# An antibody Fv against a Streptomyces zinc finger protein

The binder covered a surface of loops and short helices in the latter half of its target, a zinc finger protein from Streptomyces. This surface mixed acidic side chains, exposed backbone and small hydrophobic patches. All structures and binding effects described here were computed, not observed.

Target sequence: MTEIVVYELDRPAAAPGGTQRRVRRVHVAPAAPGSHTVAGPRTLCGKDTFAMETTGLRPSEHPGEPWYPTEHASVACPDCDAVMEV

Starting Fv: VH: QVQLVQSGAEVKKPGASVKVSCKASGYTFTSRSMNWVRQAPGQGLEWIGVIRHYTGTTWLDQKFKDRVTITVDKSTSTAYMELSSLRSEDTAVYYCARMARIPIPEYYWGQGTLVTVSS VL: EIVLTQSPATLSLSPGERATLSCRASESLSEFWNRLLNWFQQKPGQPPKLLIHAAFQPASGVPSRFSGSGSGTDFTLTISSLEPEDFAVYFCQQKPATSPTFGGGTKVEIK

A model of the two together, with the target as the first chain:
């Protein structure tokens, strides 16, 4: 199963012209069945991915790096991290 | 090839401190967190704490919270665990253990550092 | 905080026999928390070795005779047919981000 990094944003999608949403938390989800680019319905920590932003980052493609983007390291989900790092 | 090489055995008196080092090689040091675990002679395993190498964020077992400091030196790829106010019951082998990543984790341990606390 | 109780403390069996090692959690573990339950093997004079993670998943290079099972409060490590090299102490561990704990261990003695 391929994992995909997803972002929990600080607010729901805004009307055009709204303020830019910020990343509140970085999670990881299994890919949807039959895909390696579409996030499945739940993160590894059990949160719904529907309102999350799917990234193009797959941790399996960068095994020598942290699973999360380093610019968002301070908001990496501890529960997803506990599953990703044994 | 991943290796974790720990500092040598130490003999300490009660009330002293000990700082155990764990030098990592064979992987990108900041890509994995490091656990510290101890084992008293003939006893089970006891988790001490973990540090995320990239952020320096630590989590410590409450039992050790006031006596343990866990740090890293990224430039030397070395993790440290310092235990203060030593007691005789702190006599144990102290291990560093690199966390592994799913789906097929390879988990690596240092060779262990014996710390003996005796009067 | 979750306490893990392992039983029996010592298991004496002959090569070829099935070993069943128990790890009981002090609270029922939900599906997420099962993903954080691990098993380690430790041979004399050596550091521990990861055998099973996420309650069921073998680690790299672990022989097929080792398997994990269980849910809720009761988790089991099974060795389907003991080999002489399986003499060791086995620990379960529950590893959330903030407070991992180990069980007390089960020593497997091969007669």
């Amino acid at each position: 199963m391929t994992e995909i990094v997803v972002y929990e944003l600080d607010r729901p999608a805004a009307a055009p012209g709204g303020t830019q949403r910020r990343v509140r938390r970085v999670h990881v989800a299994p890919a949807a069945p039959g895909s390696h680019t579409v996030a499945g319905p739940r993160t590894l920590c059990g949160k719904d991915t529907f309102a999350m932003e799917t990234t193009g980052l797959r941790p399996s493609e960068h095994p020598g790096e942290p699973w999360y983007p380093t610019e968002h390291a301070s908001v990496a989900c501890p529960d997803c991290d506990a599953v990703m790092e044994v | 090839q991943v290796q974790l090489v720990q500092s040598g055995a130490e003999v300490k008196k009660p009330g002293a401190s000990v700082k155990v080092s764990c030098k990592a090689s064979g992987y990108t040091f900041t890509s994995r967190s490091m656990n510290w675990v101890r084992q008293a002679p003939g006893q089970g395993l006891e988790w001490i704490g973990v540090i995320r190498h990239y952020t320096g964020t630590t989590w410590l077992d409450q039992k050790f919270k006031d006596r343990v400091t866990i740090t890293v030196d990224k430039s030397t790829s070395t993790a440290y665990m310092e235990l203060s106010s030593l007691r005789s019951e702190d006599t144990a082998v102290y291990y560093c253990a690199r966390m592994a990543r799913i789906p097929i984790p390879e988990y690596y341990w240092g060779q262990g550092t014996l710390v003996t606390v005796s009067s | 905080e979750i306490v893990l109780t392992q039983s029996p403390a010592t298991l004496s069996l002959s090569p070829g026999e099935r070993a069943t090692l128990s790890c009981r959690a002090s609270e029922s573990l939900s599906e997420f928390w099962n993903r954080l339950l691990n098993w380690f093997q430790q041979k004399p004079g050596q550091p521990p070795k990861l055998l099973i993670h996420a309650a069921f998943q073998p680690a790299s290079g672990v022989p097929s005779r080792f398997s994990g099972s269980g849910s809720g409060t009761d988790f089991t490590l099974t060795i389907s047919s003991l080999e002489p090299e399986d003499f060791a102490v086995y620990f379960c561990q529950q590893k959330p981000a903030t407070s991992p704990t180990f069980g007390g261990g089960t020593k497997v003695e091969i007669k």

Numbering runs sequentially along each chain. Each design modified the working design, meaning the best so far.

## 1. Heavy-chain S31Y+T57Q

Predicted binding after heavy-chain S31Y+T57Q was stronger. In CDR-H1, Ser31 had rested against target Gly64 and Glu65, whereas the broader Tyr31 covered Glu65 and Pro66. In CDR-H2, Thr57 had made no lasting contact, but the longer Gln57 reached target Ser74 and hydrogen-bonded to its backbone. Either could have helped, and both were carried forward.

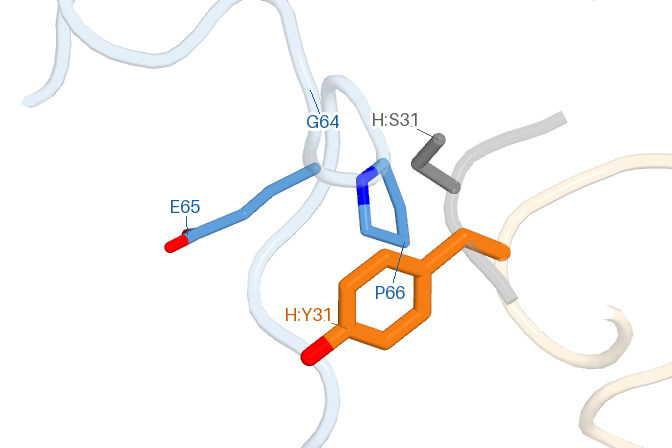
Heavy-chain S31Y beside target Gly64, Glu65 and Pro66, with the old side chain gray, the new one orange and target residues blue. Throughout, dashed lines are the polar contacts of just the one model drawn; the text follows the consensus of the predictions, so the two can differ.

## 2. Heavy-chain Y31V+Y54F+R101K

Heavy-chain Y31V+Y54F+R101K was predicted to strongly disfavor binding. Tyr31 had covered target Glu65 and Pro66, and Tyr54 in CDR-H2 had lain against target Thr70 and Ala73. Arg101 in CDR-H3 had hydrogen-bonded along the target backbone between Pro59 and Pro66, a role that lysine's single amino group fills less readily. No reliable pose emerged, so the cause remained uncertain, and the set was dropped.

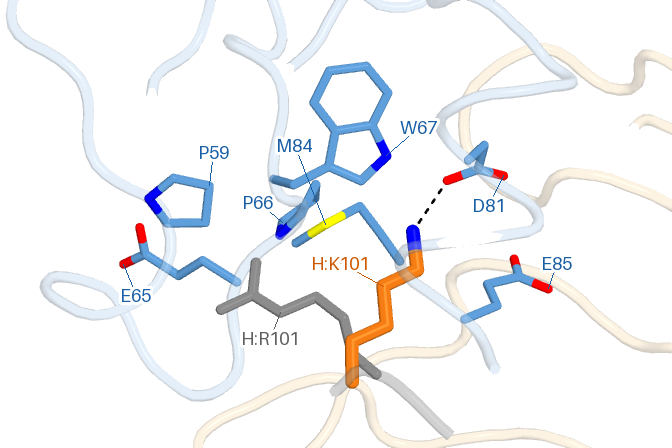
Heavy-chain R101K with target residues including Pro59, Glu65, Pro66 and Trp67.

## 3. Light-chain W33Y+N34L

As for light-chain W33Y+N34L, the binder ended up binding better in the model. Trp33 in CDR-L1 had touched target Cys45, while Tyr33 made no consistent contact, and neither residue at position 34 did. The contacts did not explain the gain. Both substitutions joined the working design.

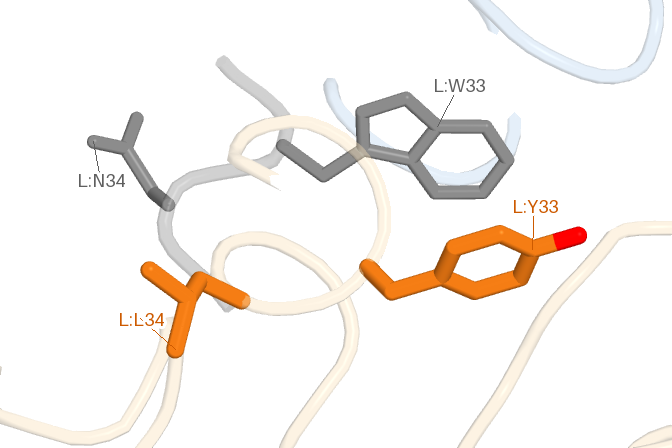
Light-chain W33Y+N34L, with the old binder laid onto the new pose and no target residue close enough to draw.

## 4. Heavy-chain S33V+R101A

Consider heavy-chain S33V+R101A: relative to the working design, predicted affinity was lowered. Ser33 in CDR-H1 had hydrogen-bonded to target Glu85, but Val33 only grazed Asp81. Ala101 merely brushed target Val83, giving up the arginine's backbone hydrogen bonds and its packing on target Pro59, Pro63 and Trp67. Both substitutions removed side-chain donors, a plausible cause, and neither was kept.

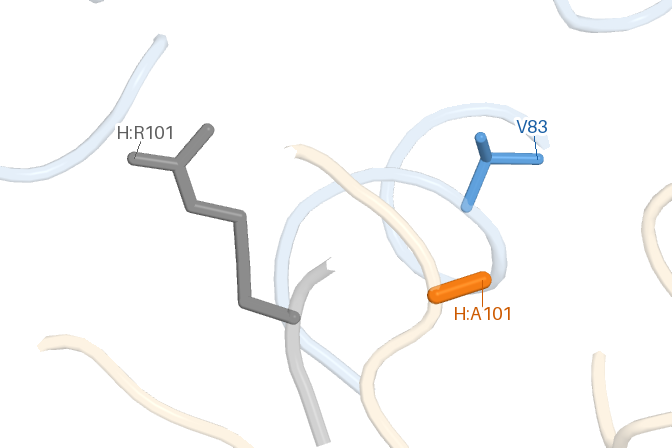
Heavy-chain R101A near target Val83, with the old binder laid onto the new pose.

## 5. Heavy-chain Q57T and light-chain L36I

Honestly, the mutant with heavy-chain Q57T and light-chain L36I looked like a large step backward in predicted binding. Returning to threonine lost the hydrogen bond and packing at target Ser74. Leu36 in CDR-L1 had sat against target Ala82 and Val83, whereas Ile36, which branches closer to the backbone, only skimmed Val86. Reach and shape may both have mattered. The pair was discarded.

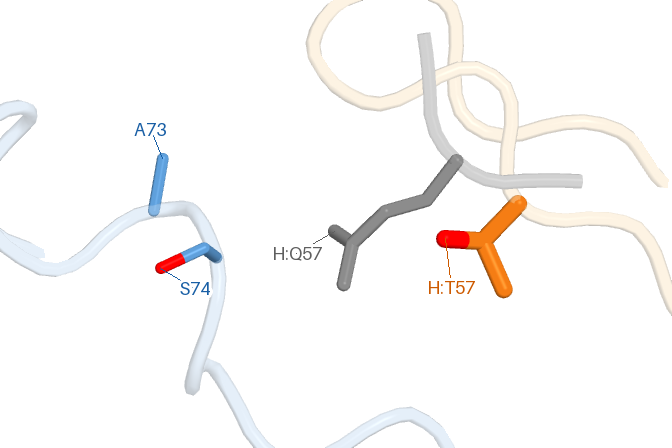
Heavy-chain Q57T beside target Ala73 and Ser74.

## 6. Heavy-chain I104R and light-chain P96K+P100S

Computed binding after heavy-chain I104R and light-chain P96K+P100S was stronger. In CDR-L3, position 96 grazed target Ala82 both before and after, and the other substituted positions made no persistent contact. Nearby, heavy-chain Pro105 gained packing on target Val86, and light-chain Ala97 on target Asp79. Added positive charge may have suited the acidic target, or the loops may have settled differently. All three were retained.

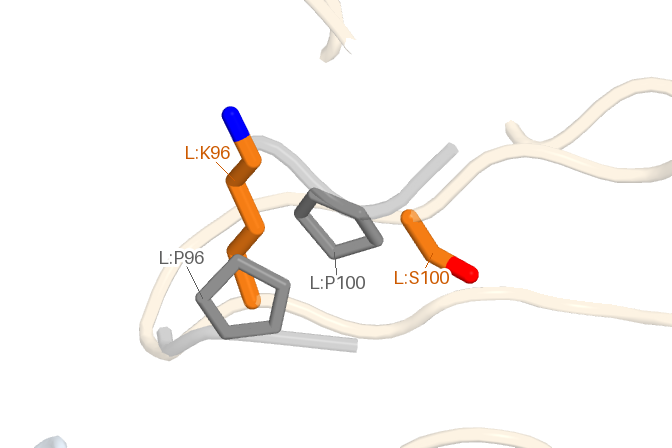
Light-chain P96K+P100S, with no target residue close enough to draw.

## 7. Heavy-chain S33N+A100G+E106G and light-chain E31V

Heavy-chain S33N+A100G+E106G with light-chain E31V favored binding in the prediction. Heavy-chain Asn33 hydrogen-bonded to both target Asp81 and Glu85, where serine had reached only Glu85. In CDR-H3, Gly100 preserved alanine's backbone hydrogen bond to target Val86, and Gly106 formed another that glutamate had not. Light-chain Val31 in CDR-L1 made a new contact with target Leu44.

Removing two glutamates may also have eased repulsion from the acidic surface. No substitution could be credited alone, and all four entered the working design.

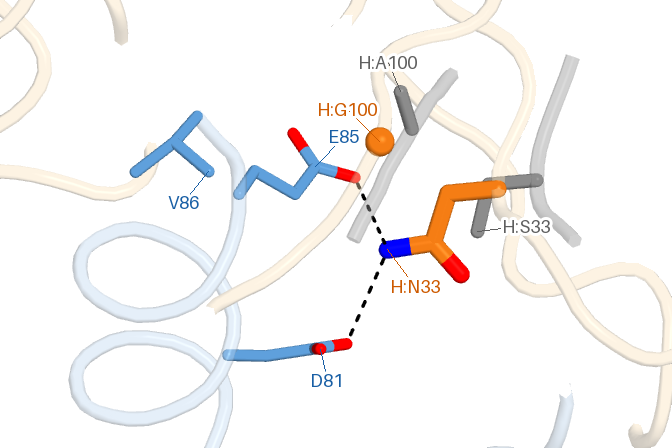
Heavy-chain A100G+S33N with target Asp81, Glu85 and Val86.

## 8. Heavy-chain Y31F+Y54K and light-chain L34T+T98W

As for heavy-chain Y31F+Y54K with light-chain L34T+T98W, the binder was predicted to bind far worse. Light-chain Thr98 in CDR-L3 had hydrogen-bonded to target Pro78 and Asp79, a close polar fit that bulky tryptophan might disrupt. Light-chain Leu34 had only grazed target Val83, and heavy-chain Lys54 replaced the ring that had covered target Thr70 and Ala73. Without a dependable pose, explanations stayed tentative. None was kept.

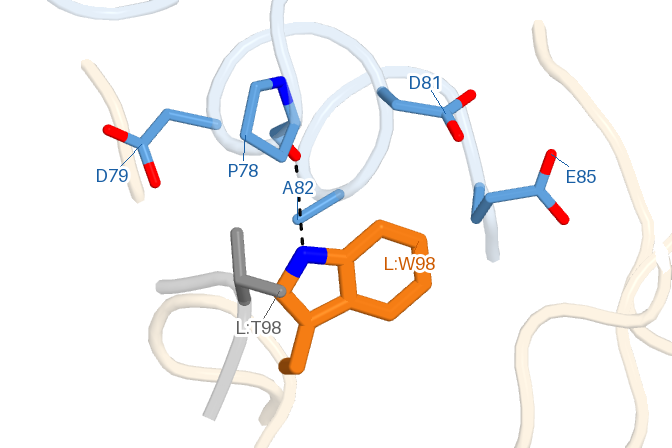
Light-chain T98W with target residues including Pro78 and Asp79.

## 9. Heavy-chain Y31F+I102V

Consider heavy-chain Y31F+I102V: modelled affinity was neither raised nor lowered. Phe31 covered target Glu65 and Pro66 as tyrosine had, suggesting that the hydroxyl was dispensable and that Y31F had not driven the previous loss. In CDR-H3, Val102 kept isoleucine's backbone hydrogen bond to target Met84 and its packing on Met84 and Val86. The working design stood.

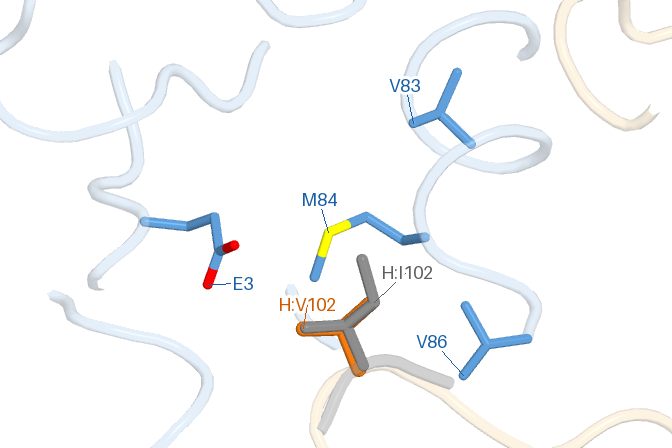
Heavy-chain I102V with target Glu3, Val83, Met84 and Val86.

## 10. Heavy-chain M99L and light-chain K95H

The mutant with heavy-chain M99L and light-chain K95H looked like a wash in the model. In CDR-H3, Leu99 retained methionine's contact with target Glu85 but lost Val86. In CDR-L3, His95 traded lysine's salt bridge with target Glu85 for hydrogen bonds to the backbone of Ala82 and Glu85, plus packing on Val83. These may have compensated. Neither was adopted.

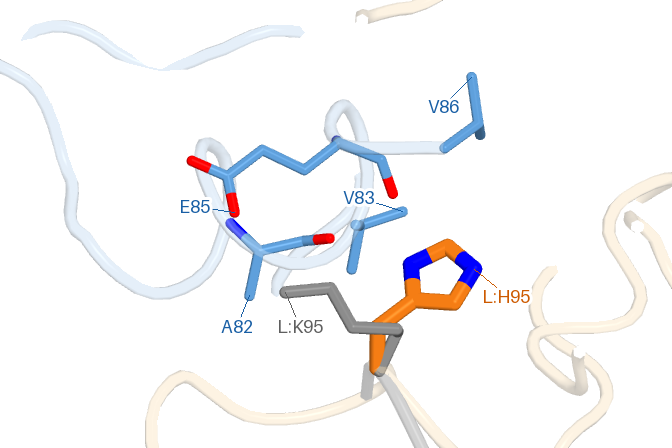
Light-chain K95H with target Ala82, Val83, Glu85 and Val86.

## 11. Heavy-chain P103T and light-chain S30N

Predicted binding after heavy-chain P103T and light-chain S30N was weaker. Pro103 in CDR-H3 had nestled against target Ser60 and Pro63, but threonine kept only Ser60, and heavy-chain Arg101 lost its hold on target Pro59. Position 30 in CDR-L1 made no regular contact either way. Proline's rigidity may have helped position CDR-H3. Both were dropped.

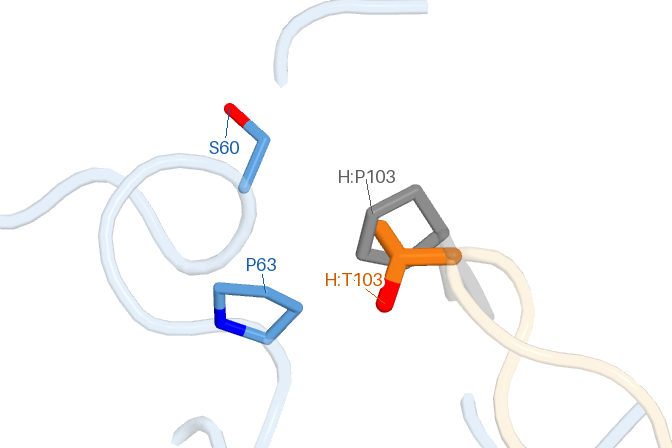
Heavy-chain P103T beside target Ser60 and Pro63.

## 12. Heavy-chain M99P+I102K

Heavy-chain M99P+I102K had a neutral influence on computed binding. Both positions lost their packing on target Val86, although heavy-chain Tyr107 and light-chain His53 gained contact with it. Pro99 still touched target Glu85, and Lys102 kept the packing and backbone hydrogen bond at target Met84. That bond needs no particular side chain, which may explain why valine and lysine were both tolerated. The working design was unchanged.

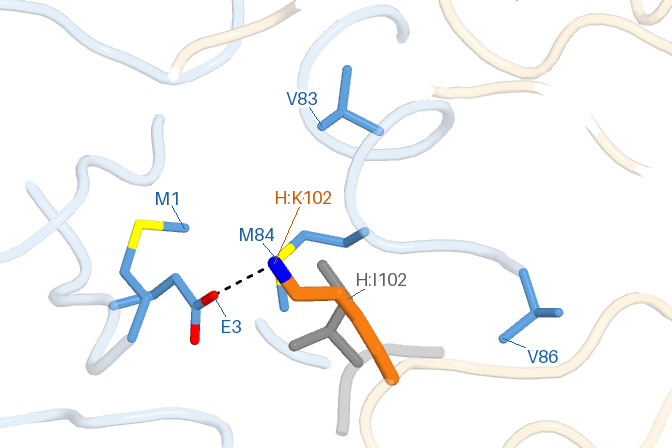
Heavy-chain I102K with target residues including Val83, Met84 and Val86.

## 13. Heavy-chain N35R+R101K

As for heavy-chain N35R+R101K, the binder ended up with worse predicted binding. Arg35 in CDR-H1 formed a salt bridge with target Glu85, which asparagine had scarcely reached. Lys101, however, kept only the backbone hydrogen bond to target Glu65, losing those to Pro59, His62 and Pro66 along with the arginine's packing. Positive charge alone seemed insufficient here, since arginine's flat guanidinium group can donate hydrogen bonds in several directions. The pair was rejected.

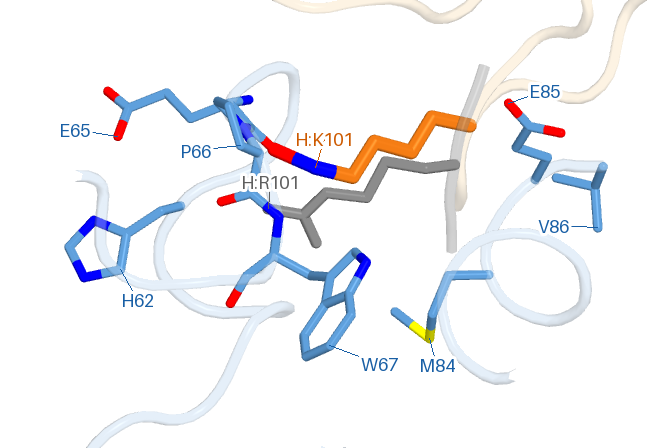
Heavy-chain R101K with target residues including His62, Glu65, Pro66 and Trp67.

## 14. Heavy-chain M99P and light-chain S30N+A97T

Consider heavy-chain M99P with light-chain S30N+A97T: expected affinity stayed about level. Heavy-chain Pro99 again kept target Glu85 and lost Val86. Light-chain Asn30 formed no stable contact, and Thr97 in CDR-L3 skimmed target Asp79 and Ala82 as alanine had. The tolerance of S30N pointed toward P103T as the likelier cause of the loss in design 11. None was carried forward.

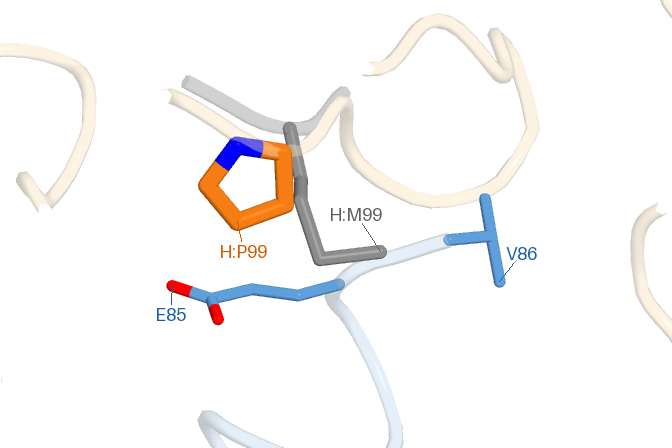
Heavy-chain M99P beside target Glu85 and Val86.

## 15. Heavy-chain Y54D+R104I and light-chain K95R

Honestly, heavy-chain Y54D+R104I with light-chain K95R looked like a major step backward in the prediction. Heavy-chain Asp54 abandoned target Thr70 and Ala73 for a hydrogen bond and packing with Tyr68. Heavy-chain Ile104 touched target Pro63 as arginine had, and light-chain Arg95 kept the Glu85 salt bridge while adding a hydrogen bond to the Ala82 backbone.

Elsewhere, heavy-chain Arg32 and Arg101 lost hydrogen bonds to the target backbone. Lost ring packing and a more negative binder may both have contributed. The set was discarded.

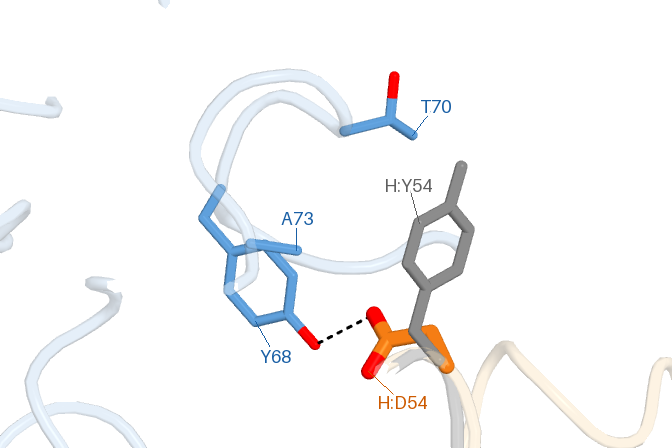
Heavy-chain Y54D with target Tyr68, Thr70 and Ala73.

## What the predictions favored

Design 7 was the best overall, with a confidently modelled interface and far better predicted binding than the start. It carried heavy-chain S31Y+S33N+T57Q+A100G+I104R+E106G and light-chain E31V+W33Y+N34L+P96K+P100S.

Final Fv: VH: QVQLVQSGAEVKKPGASVKVSCKASGYTFTYRNMNWVRQAPGQGLEWIGVIRHYTGQTWLDQKFKDRVTITVDKSTSTAYMELSSLRSEDTAVYYCARMGRIPRPGYYWGQGTLVTVSS VL: EIVLTQSPATLSLSPGERATLSCRASESLSVFYLRLLNWFQQKPGQPPKLLIHAAFQPASGVPSRFSGSGSGTDFTLTISSLEPEDFAVYFCQQKKATSSTFGGGTKVEIK

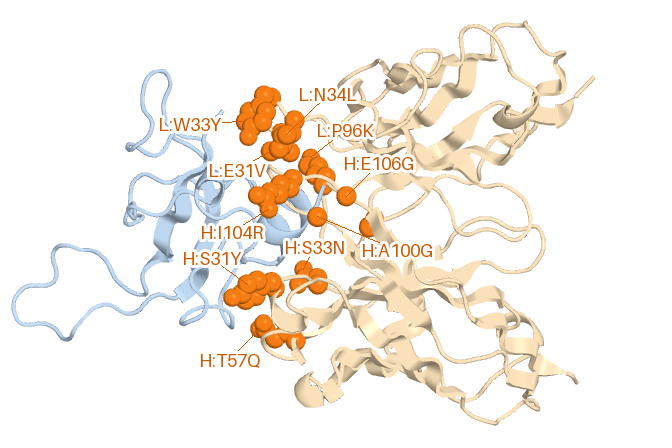
The whole final complex, with the target pale blue, the binder pale orange and side chains that differ from the start as orange spheres.

Along the target backbone from Pro59 to Pro66, the predictions favored arginine donors at heavy-chain 32 and 101, an aromatic ring at heavy-chain 31 and proline at heavy-chain 103. From target Thr70 to Ser74, they favored heavy-chain Tyr54 for packing and Gln57 for polar reach.

The target's acidic Asp79, Asp81 and Glu85 were met by donors and positive charges: heavy-chain Asn33 and Arg52, and light-chain Lys95 and Thr98. Light-chain Leu36 covered target Val83, while the CDR-H3 backbone, including Gly100 and Gly106, engaged target Met84 and Val86. Side chains at heavy-chain 99 and 102 had more latitude.

Every design that replaced heavy-chain Arg101 or Tyr54 was predicted to bind worse, though always alongside other substitutions. With the same caveat, the predictions argued against shortening heavy-chain Gln57, isoleucine at light-chain 36, bulk at light-chain 98 and added negative charge facing this acidic surface.